User: The target is a tetratricopeptide repeat protein from Planctomycetaceae: MAAEDQIYDEALKLKEAGDIEAAVAKWFEGIELNPNHAITHSALAVHLHRLGRKEEAVKHAKRVTEIEPNDAFSFTQLSVICQRCGLIPEAEEAMARAHMISGHRH

The starting binder is a nanobody: QVQLVESGGGLVQAGGSLRLSCAASGRTSSIVVMGWFRQAPGKEREFVAAIIWEDGITYYADSVKGRFTISRDNAKNTVYLQMNSLKPEDTAVYYCAAAVILYRFGTREGYRYWGQGTQVTVSS

Where does it sit?

Model: On a mostly helical surface. Its CDR3 loop covers target Leu12, Ile39, Phe73 and Val80 and reaches the acidic Glu16 and Glu68. CDR1 lies by target Lys15, and CDR2 by Arg84. Numbering is sequential along each chain, with no antibody scheme. Every structure and effect on binding here is a computed judgment of the interface, not a measurement.

User: The first step combines S29E and Y59E. Binder Ser29 grazes target Arg50, and binder Tyr59 rests on target Thr76. Good or bad for binding?

Model: Bad, by prediction, so the start remains the running best. The variant has no reliable placement, and this step cannot separate the two substitutions.

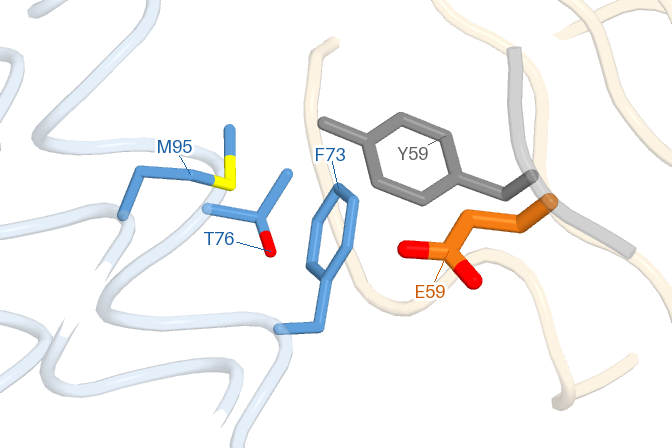
Y59E near target Phe73, Thr76 and Met95, with the old side chain gray, the new one orange and target residues blue. The close-ups each come from a single predicted structure, whose polar contacts are dashed; the text counts only contacts that most of the models share.

User: Next come I57F and Y113H. Binder Ile57 brushes target Val80 and Gln83, while binder Tyr113 hydrogen-bonds to target Glu16. Should this bind better or worse than the running best?

Model: It is predicted to bind far worse, with no dependable pose. The shorter histidine might miss Glu16, but the bulkier phenylalanine could also be responsible.

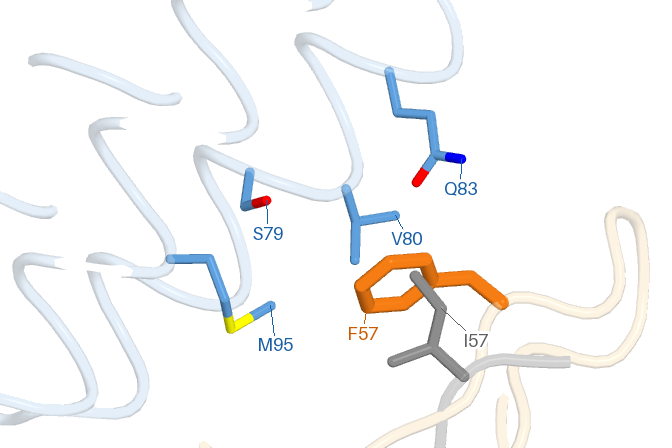
I57F near target Ser79, Val80, Gln83 and Met95.

User: Would you expect Y59E alone, replacing the CDR2 ring on target Thr76, to loosen or tighten the hold?

Model: The predicted hold loosens greatly, and the binder's position becomes uncertain. Either losing the ring or putting a negative charge beside this largely nonpolar patch could be the cost.

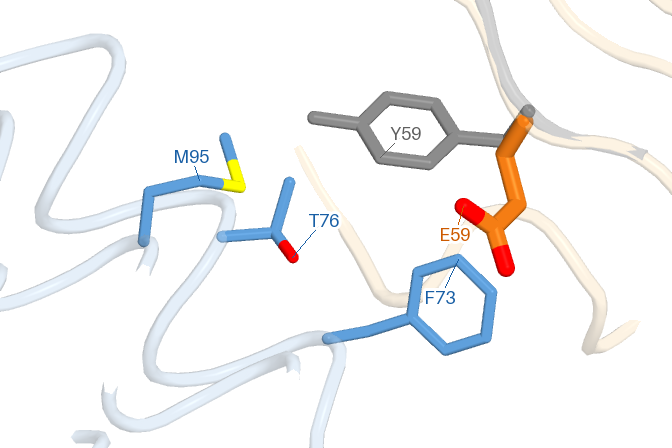
Y59E laid onto the earlier design's pose, near target Phe73, Thr76 and Met95.

User: And S29E alone, at the CDR1 serine that grazes target Arg50: good news or bad?

Model: Neutral news, as modelled, so the running best stays. Glu29 also only skims Arg50, and binder Ile52 loses its contact with target Val80. No salt bridge forms, which suggests this position is too peripheral to use the charge.

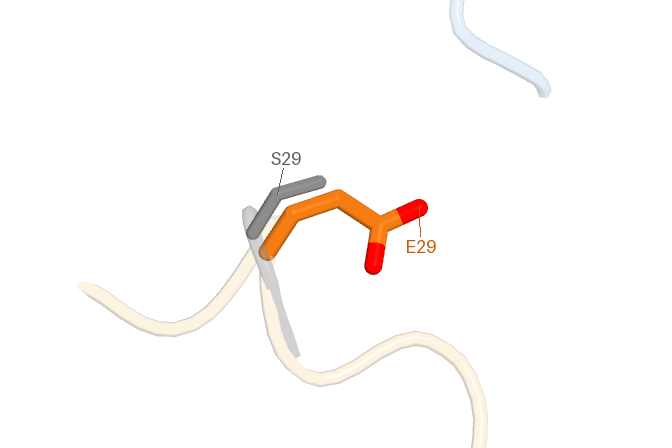
S29E, with no target residue close enough to be drawn.

User: Binder Val32 lightly touches target Lys15, Val46 and Arg50, Ile52 lies against target Val80, and Gly106 skims target Phe73. How does a variant with V32Q, I52L and G106E fare?

Model: It fares far worse in the prediction and finds no convincing pose. Replacing glycine may strain CDR3, though none of the three substitutions is isolated.

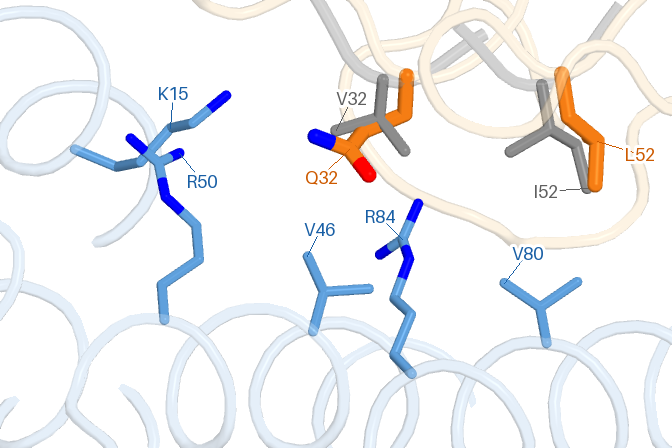
V32Q and I52L near target Lys15, Val46, Arg50, Val80 and Arg84.

User: Binder Glu54 and Asp55 both form salt bridges with target Arg84, and binder Gly106 borders target Phe73. What is the impact of E54D, D55W and G106I?

Model: Strongly negative, the prediction says, with no trustworthy contacts to inspect. Shortening one acid and removing the other plausibly weakens the pairing with Arg84, and isoleucine may crowd CDR3.

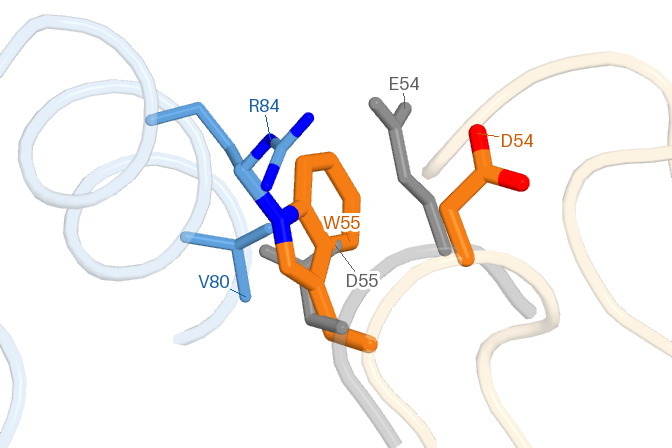
D55W and E54D near target Val80 and Arg84.

User: In CDR3, Leu102 sits against target Gln77 and Val80, and its backbone hydrogen-bonds to Gln77. Is L102M good or bad for binding?

Model: Good, by a large predicted margin, and it becomes the running best. Met102 still packs against Gln77 and Val80 and adds target Val46, although the hydrogen bond to Gln77 goes. Its longer, unbranched side chain probably fits better between these helices.

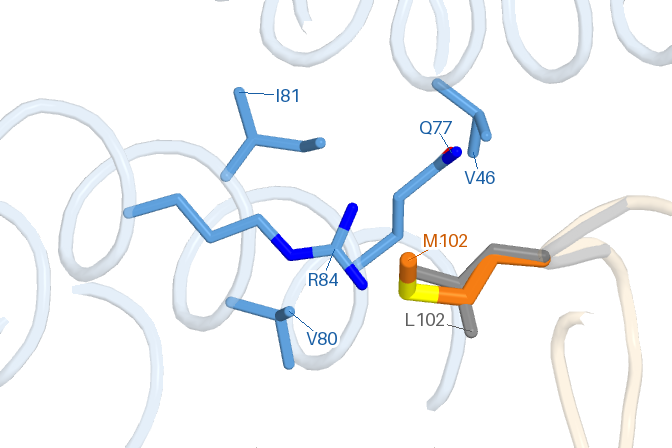
L102M among target Val46, Gln77, Val80, Ile81 and Arg84.

User: Now V100A, Y103F and Y113H. Binder Val100 contacts target Leu12 and Lys15, with a backbone hydrogen bond to the lysine. Binder Tyr103 lies on target Ala38, Ile39 and Ser42 and hydrogen-bonds to Glu68, as binder Tyr113 does to target Glu16. Should binding be better or worse?

Model: Far worse, as computed, and the pose is unresolved. Both tyrosine hydroxyls disappear along with some nonpolar bulk, so several losses may add up.

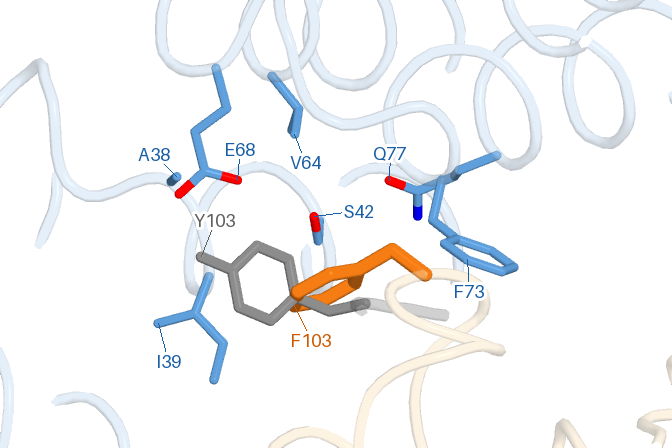
Y103F laid onto the earlier design's pose, near target Ala38, Ile39, Ser42 and Glu68.

User: Binder Tyr103 bonds to target Glu68, Phe105 covers target Phe73 and Thr76, and Arg112 leans on target Leu12 while pairing with Glu16. Would Y103D, F105I and R112Y loosen or tighten the hold?

Model: They are expected to loosen it sharply, and no clear pose emerges. Asp103 could repel Glu68, while Tyr112 cannot replace the arginine's salt bridge.

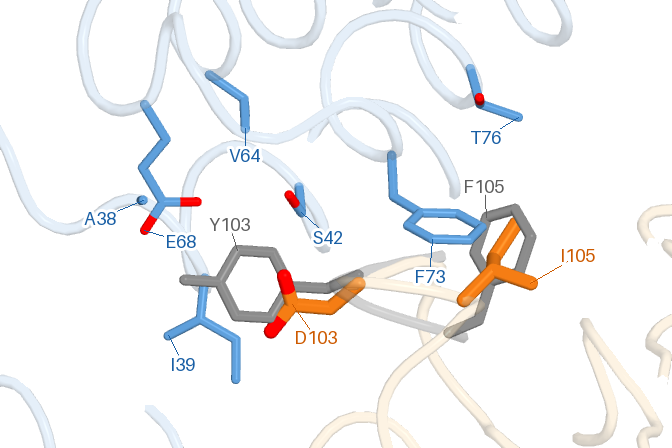
Y103D and F105I laid onto the earlier design's pose, near target Ile39, Glu68, Phe73 and Thr76.

User: Binder Arg27 touches target Glu16 and hydrogen-bonds to its backbone. Binder Tyr59 and Phe105 share target Thr76, with Phe105 also on Phe73. What's the news on R27G, Y59S and F105Y?

Model: Good news: predicted binding rises, and all three join the running best. Gly27 has no lasting contact, Ser59 brushes Phe73, and Tyr105 packs against Phe73. Binder Met102 gains target Ile81, so a small resettling may help, but the contacts don't fully explain the gain. The ring at 59 looks dispensable here, which points to charge as the trouble with Y59E.

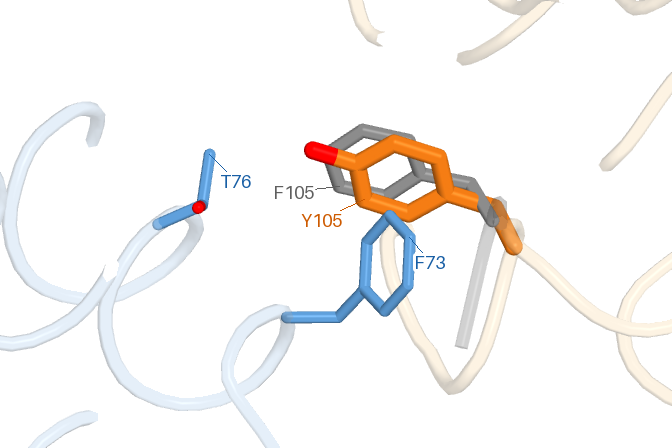
F105Y beside target Phe73 and Thr76.

User: The next step is S29D, Y103V and G106I. Binder Ser29 and Gly106 just reach target Arg50 and Phe73, respectively, while Tyr103 spans target Ile39 and Glu68. How does it fare?

Model: Far worse, by prediction, without a settled pose. Valine has neither tyrosine's reach nor its hydroxyl, a plausible cause, though the other substitutions may contribute.

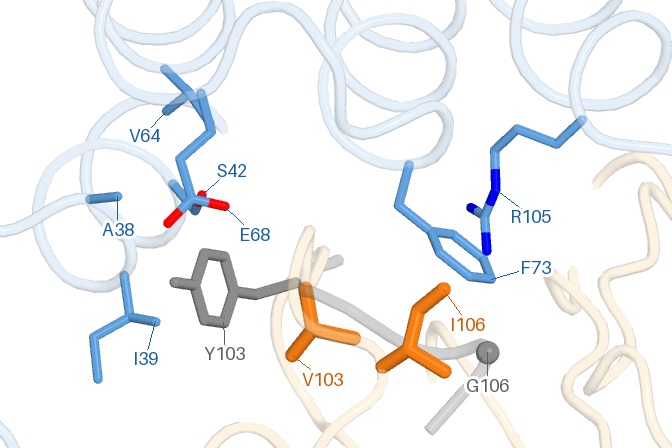
Y103V and G106I near target Ile39, Ser42, Glu68 and Phe73.

User: How would you describe the impact of S29D, Y105M and R112S? Binder Ser29 grazes target Arg50, Tyr105 rests on target Phe73, and Arg112 engages target Leu12 and Glu16.

Model: Very negative, as modelled, and the new contacts can't be trusted. Serine cannot keep the salt bridge to Glu16, and methionine gives up ring-to-ring packing, so either loss could matter.

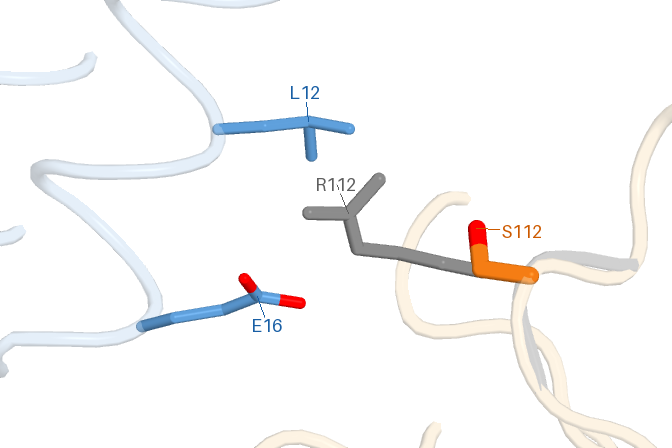
R112S laid onto the earlier design's pose, beside target Leu12 and Glu16.

User: Binder Ile101 nestles against target Tyr8, Ile39 and Ala43. Binder Tyr105 contacts target Phe73, which Gly106 skims. Good or bad: I101H, Y105R and G106N?

Model: Bad, with a large predicted drop and no firm placement. These polar side chains probably suit the nonpolar surface poorly, but their shares can't be separated.

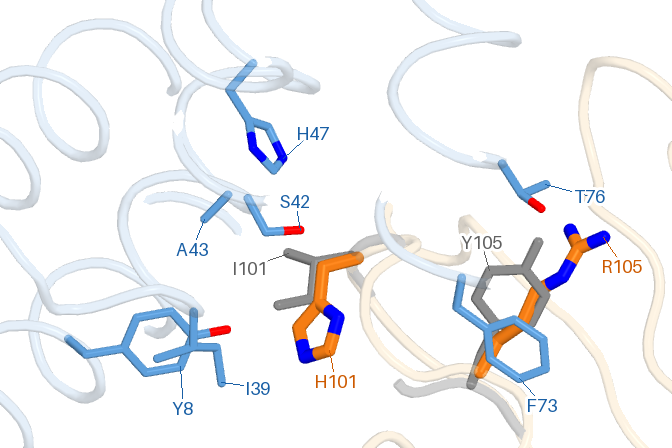
I101H and Y105R laid onto the earlier design's pose, near target Tyr8, Ile39, Ala43 and Phe73.

User: Binder Tyr103 and Arg104 both hold target Glu68, by hydrogen bond and salt bridge. Should Y103E with R104I bind better or worse than the running best?

Model: It is expected to bind far worse. With the pose uncertain, the likely reading is that Glu68 loses both partners and faces a like charge instead.

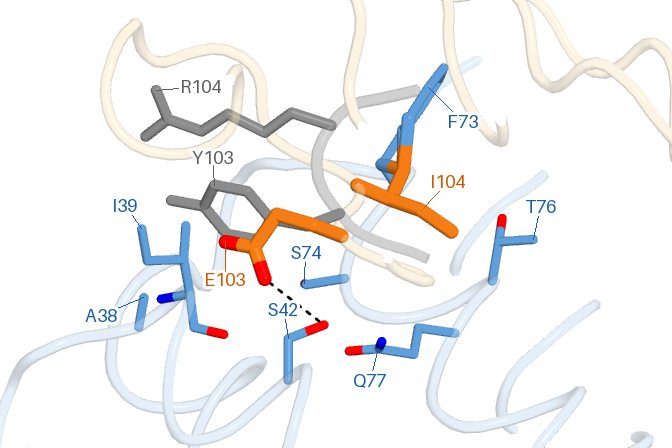
Y103E and R104I near target Ala38, Ile39, Ser42, Phe73 and Gln77.

User: Binder Tyr113 hydrogen-bonds to target Glu16. Would you expect Y113L to change the hold?

Model: Yes, the predicted hold loosens. Leu113 makes no steady contact, binder Val100 loses its packing and backbone bond with target Lys15, and binder Met102 loses a backbone bond to target Ser42. The tyrosine's link to Glu16 may help keep CDR3 in place.

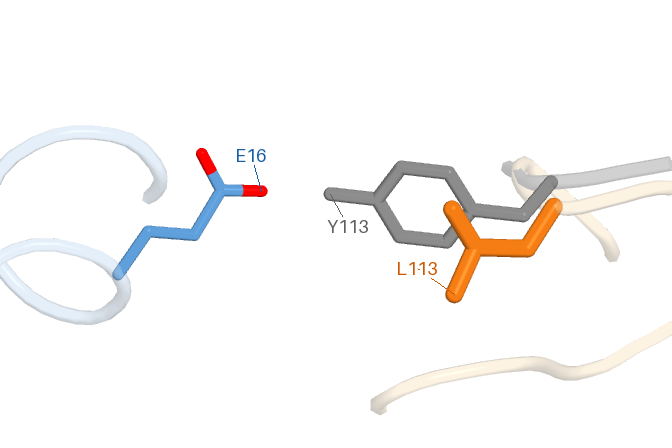
Y113L beside target Glu16.

User: Y105F restores the original residue where binder Tyr105 meets target Phe73. Good news or bad?

Model: Neutral, by prediction, so Tyr105 stays. Phe105 touches target Phe73 and Thr76, binder Gln1 bonds to target Glu16's backbone, and binder Ile52 regains target Val80, while Met102 loses its bond to target Ser42. Either ring seems to serve, so F105Y alone probably doesn't explain the earlier gain.

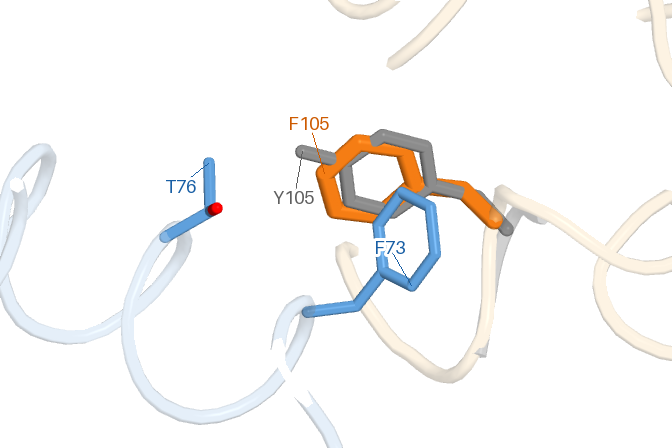
Y105F beside target Phe73 and Thr76.

User: Binder Asp55 pairs with target Arg84, Ile57 now rests on target Met95, and Val100 contacts target Leu12 and Lys15. How do D55E, I57W and V100Q fare together?

Model: Far worse, as computed. Glu55 keeps the salt bridge and adds target Val80, and Trp57 stays on Met95. Gln100 touches Lys15 but loses Leu12 and the backbone bond to Lys15. Binder Met102's bond to target Ser42 and Arg112's packing against target Glu16 also go. These changes don't clearly explain so large a drop.

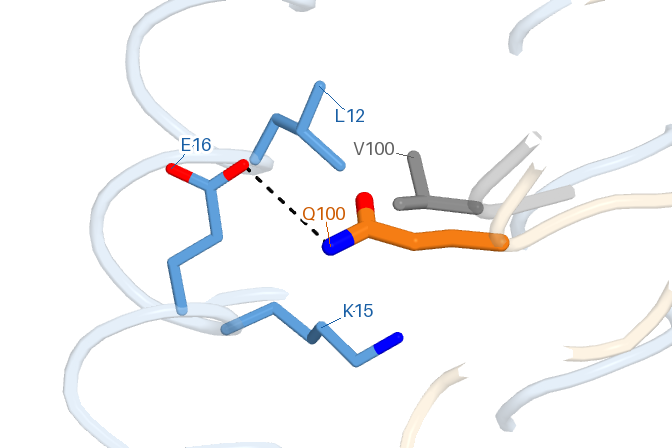
V100Q near target Leu12, Lys15 and Glu16.

User: Binder Val32 brushes target Lys15 and Val46, while Val100 lies against target Leu12 and Lys15. What is the impact of V32E with V100D?

Model: Positive, the prediction says, and both enter the running best. Glu32 packs against Val46 and forms salt bridges with target Arg50 and Arg84. Asp100 pairs with Lys15, and binder Ser30's backbone bonds to Arg50. The contacts lost in the previous step are lost here too, so the new charge pairs probably outweigh them, though neither substitution can take sole credit.

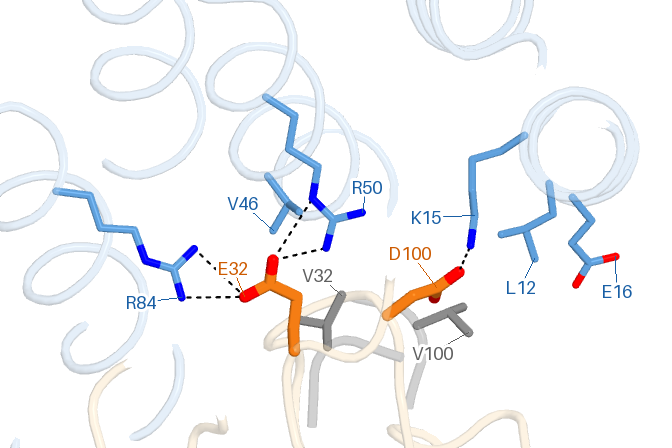
V100D and V32E near target Lys15, Val46, Arg50 and Arg84.

User: Which design is best overall?

Model: The one carrying R27G, V32E, Y59S, V100D, L102M and F105Y. It is predicted to bind far better than the start, with a confidently modelled interface: QVQLVESGGGLVQAGGSLRLSCAASGGTSSIEVMGWFRQAPGKEREFVAAIIWEDGITSYADSVKGRFTISRDNAKNTVYLQMNSLKPEDTAVYYCAAADIMYRYGTREGYRYWGQGTQVTVSS

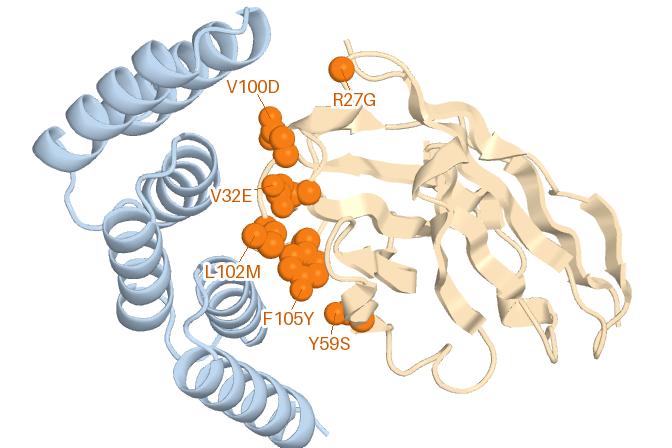
The whole final complex, with the target pale blue, the binder pale orange and side chains that differ from the start as orange spheres.

User: What does this target want from a binder?

Model: The predictions favor a nonpolar CDR3 core ringed by matching charges. In the core, binder Ile101 covers target Ile39, Ala43 and Val46, and flexible Met102, the clearest single gain, covers target Gln77, Val80 and Ile81. Binder Tyr103 combines packing with a hydrogen bond to target Glu68, and either tyrosine or phenylalanine at 105 suits target Phe73.

Around that core, they favor acids at binder 32, 55 and 100, facing target Arg50, Arg84 and Lys15. The target's own acids take binder Arg104 at Glu68, and Arg112 and Tyr113 at Glu16.

They disfavor glutamate at binder 59 and leucine at 113, each tested alone. Every variant replacing Ile101, Tyr103, Arg104, Gly106 or Arg112 also fares far worse in the predictions, but always alongside other substitutions, so keeping each is a precaution.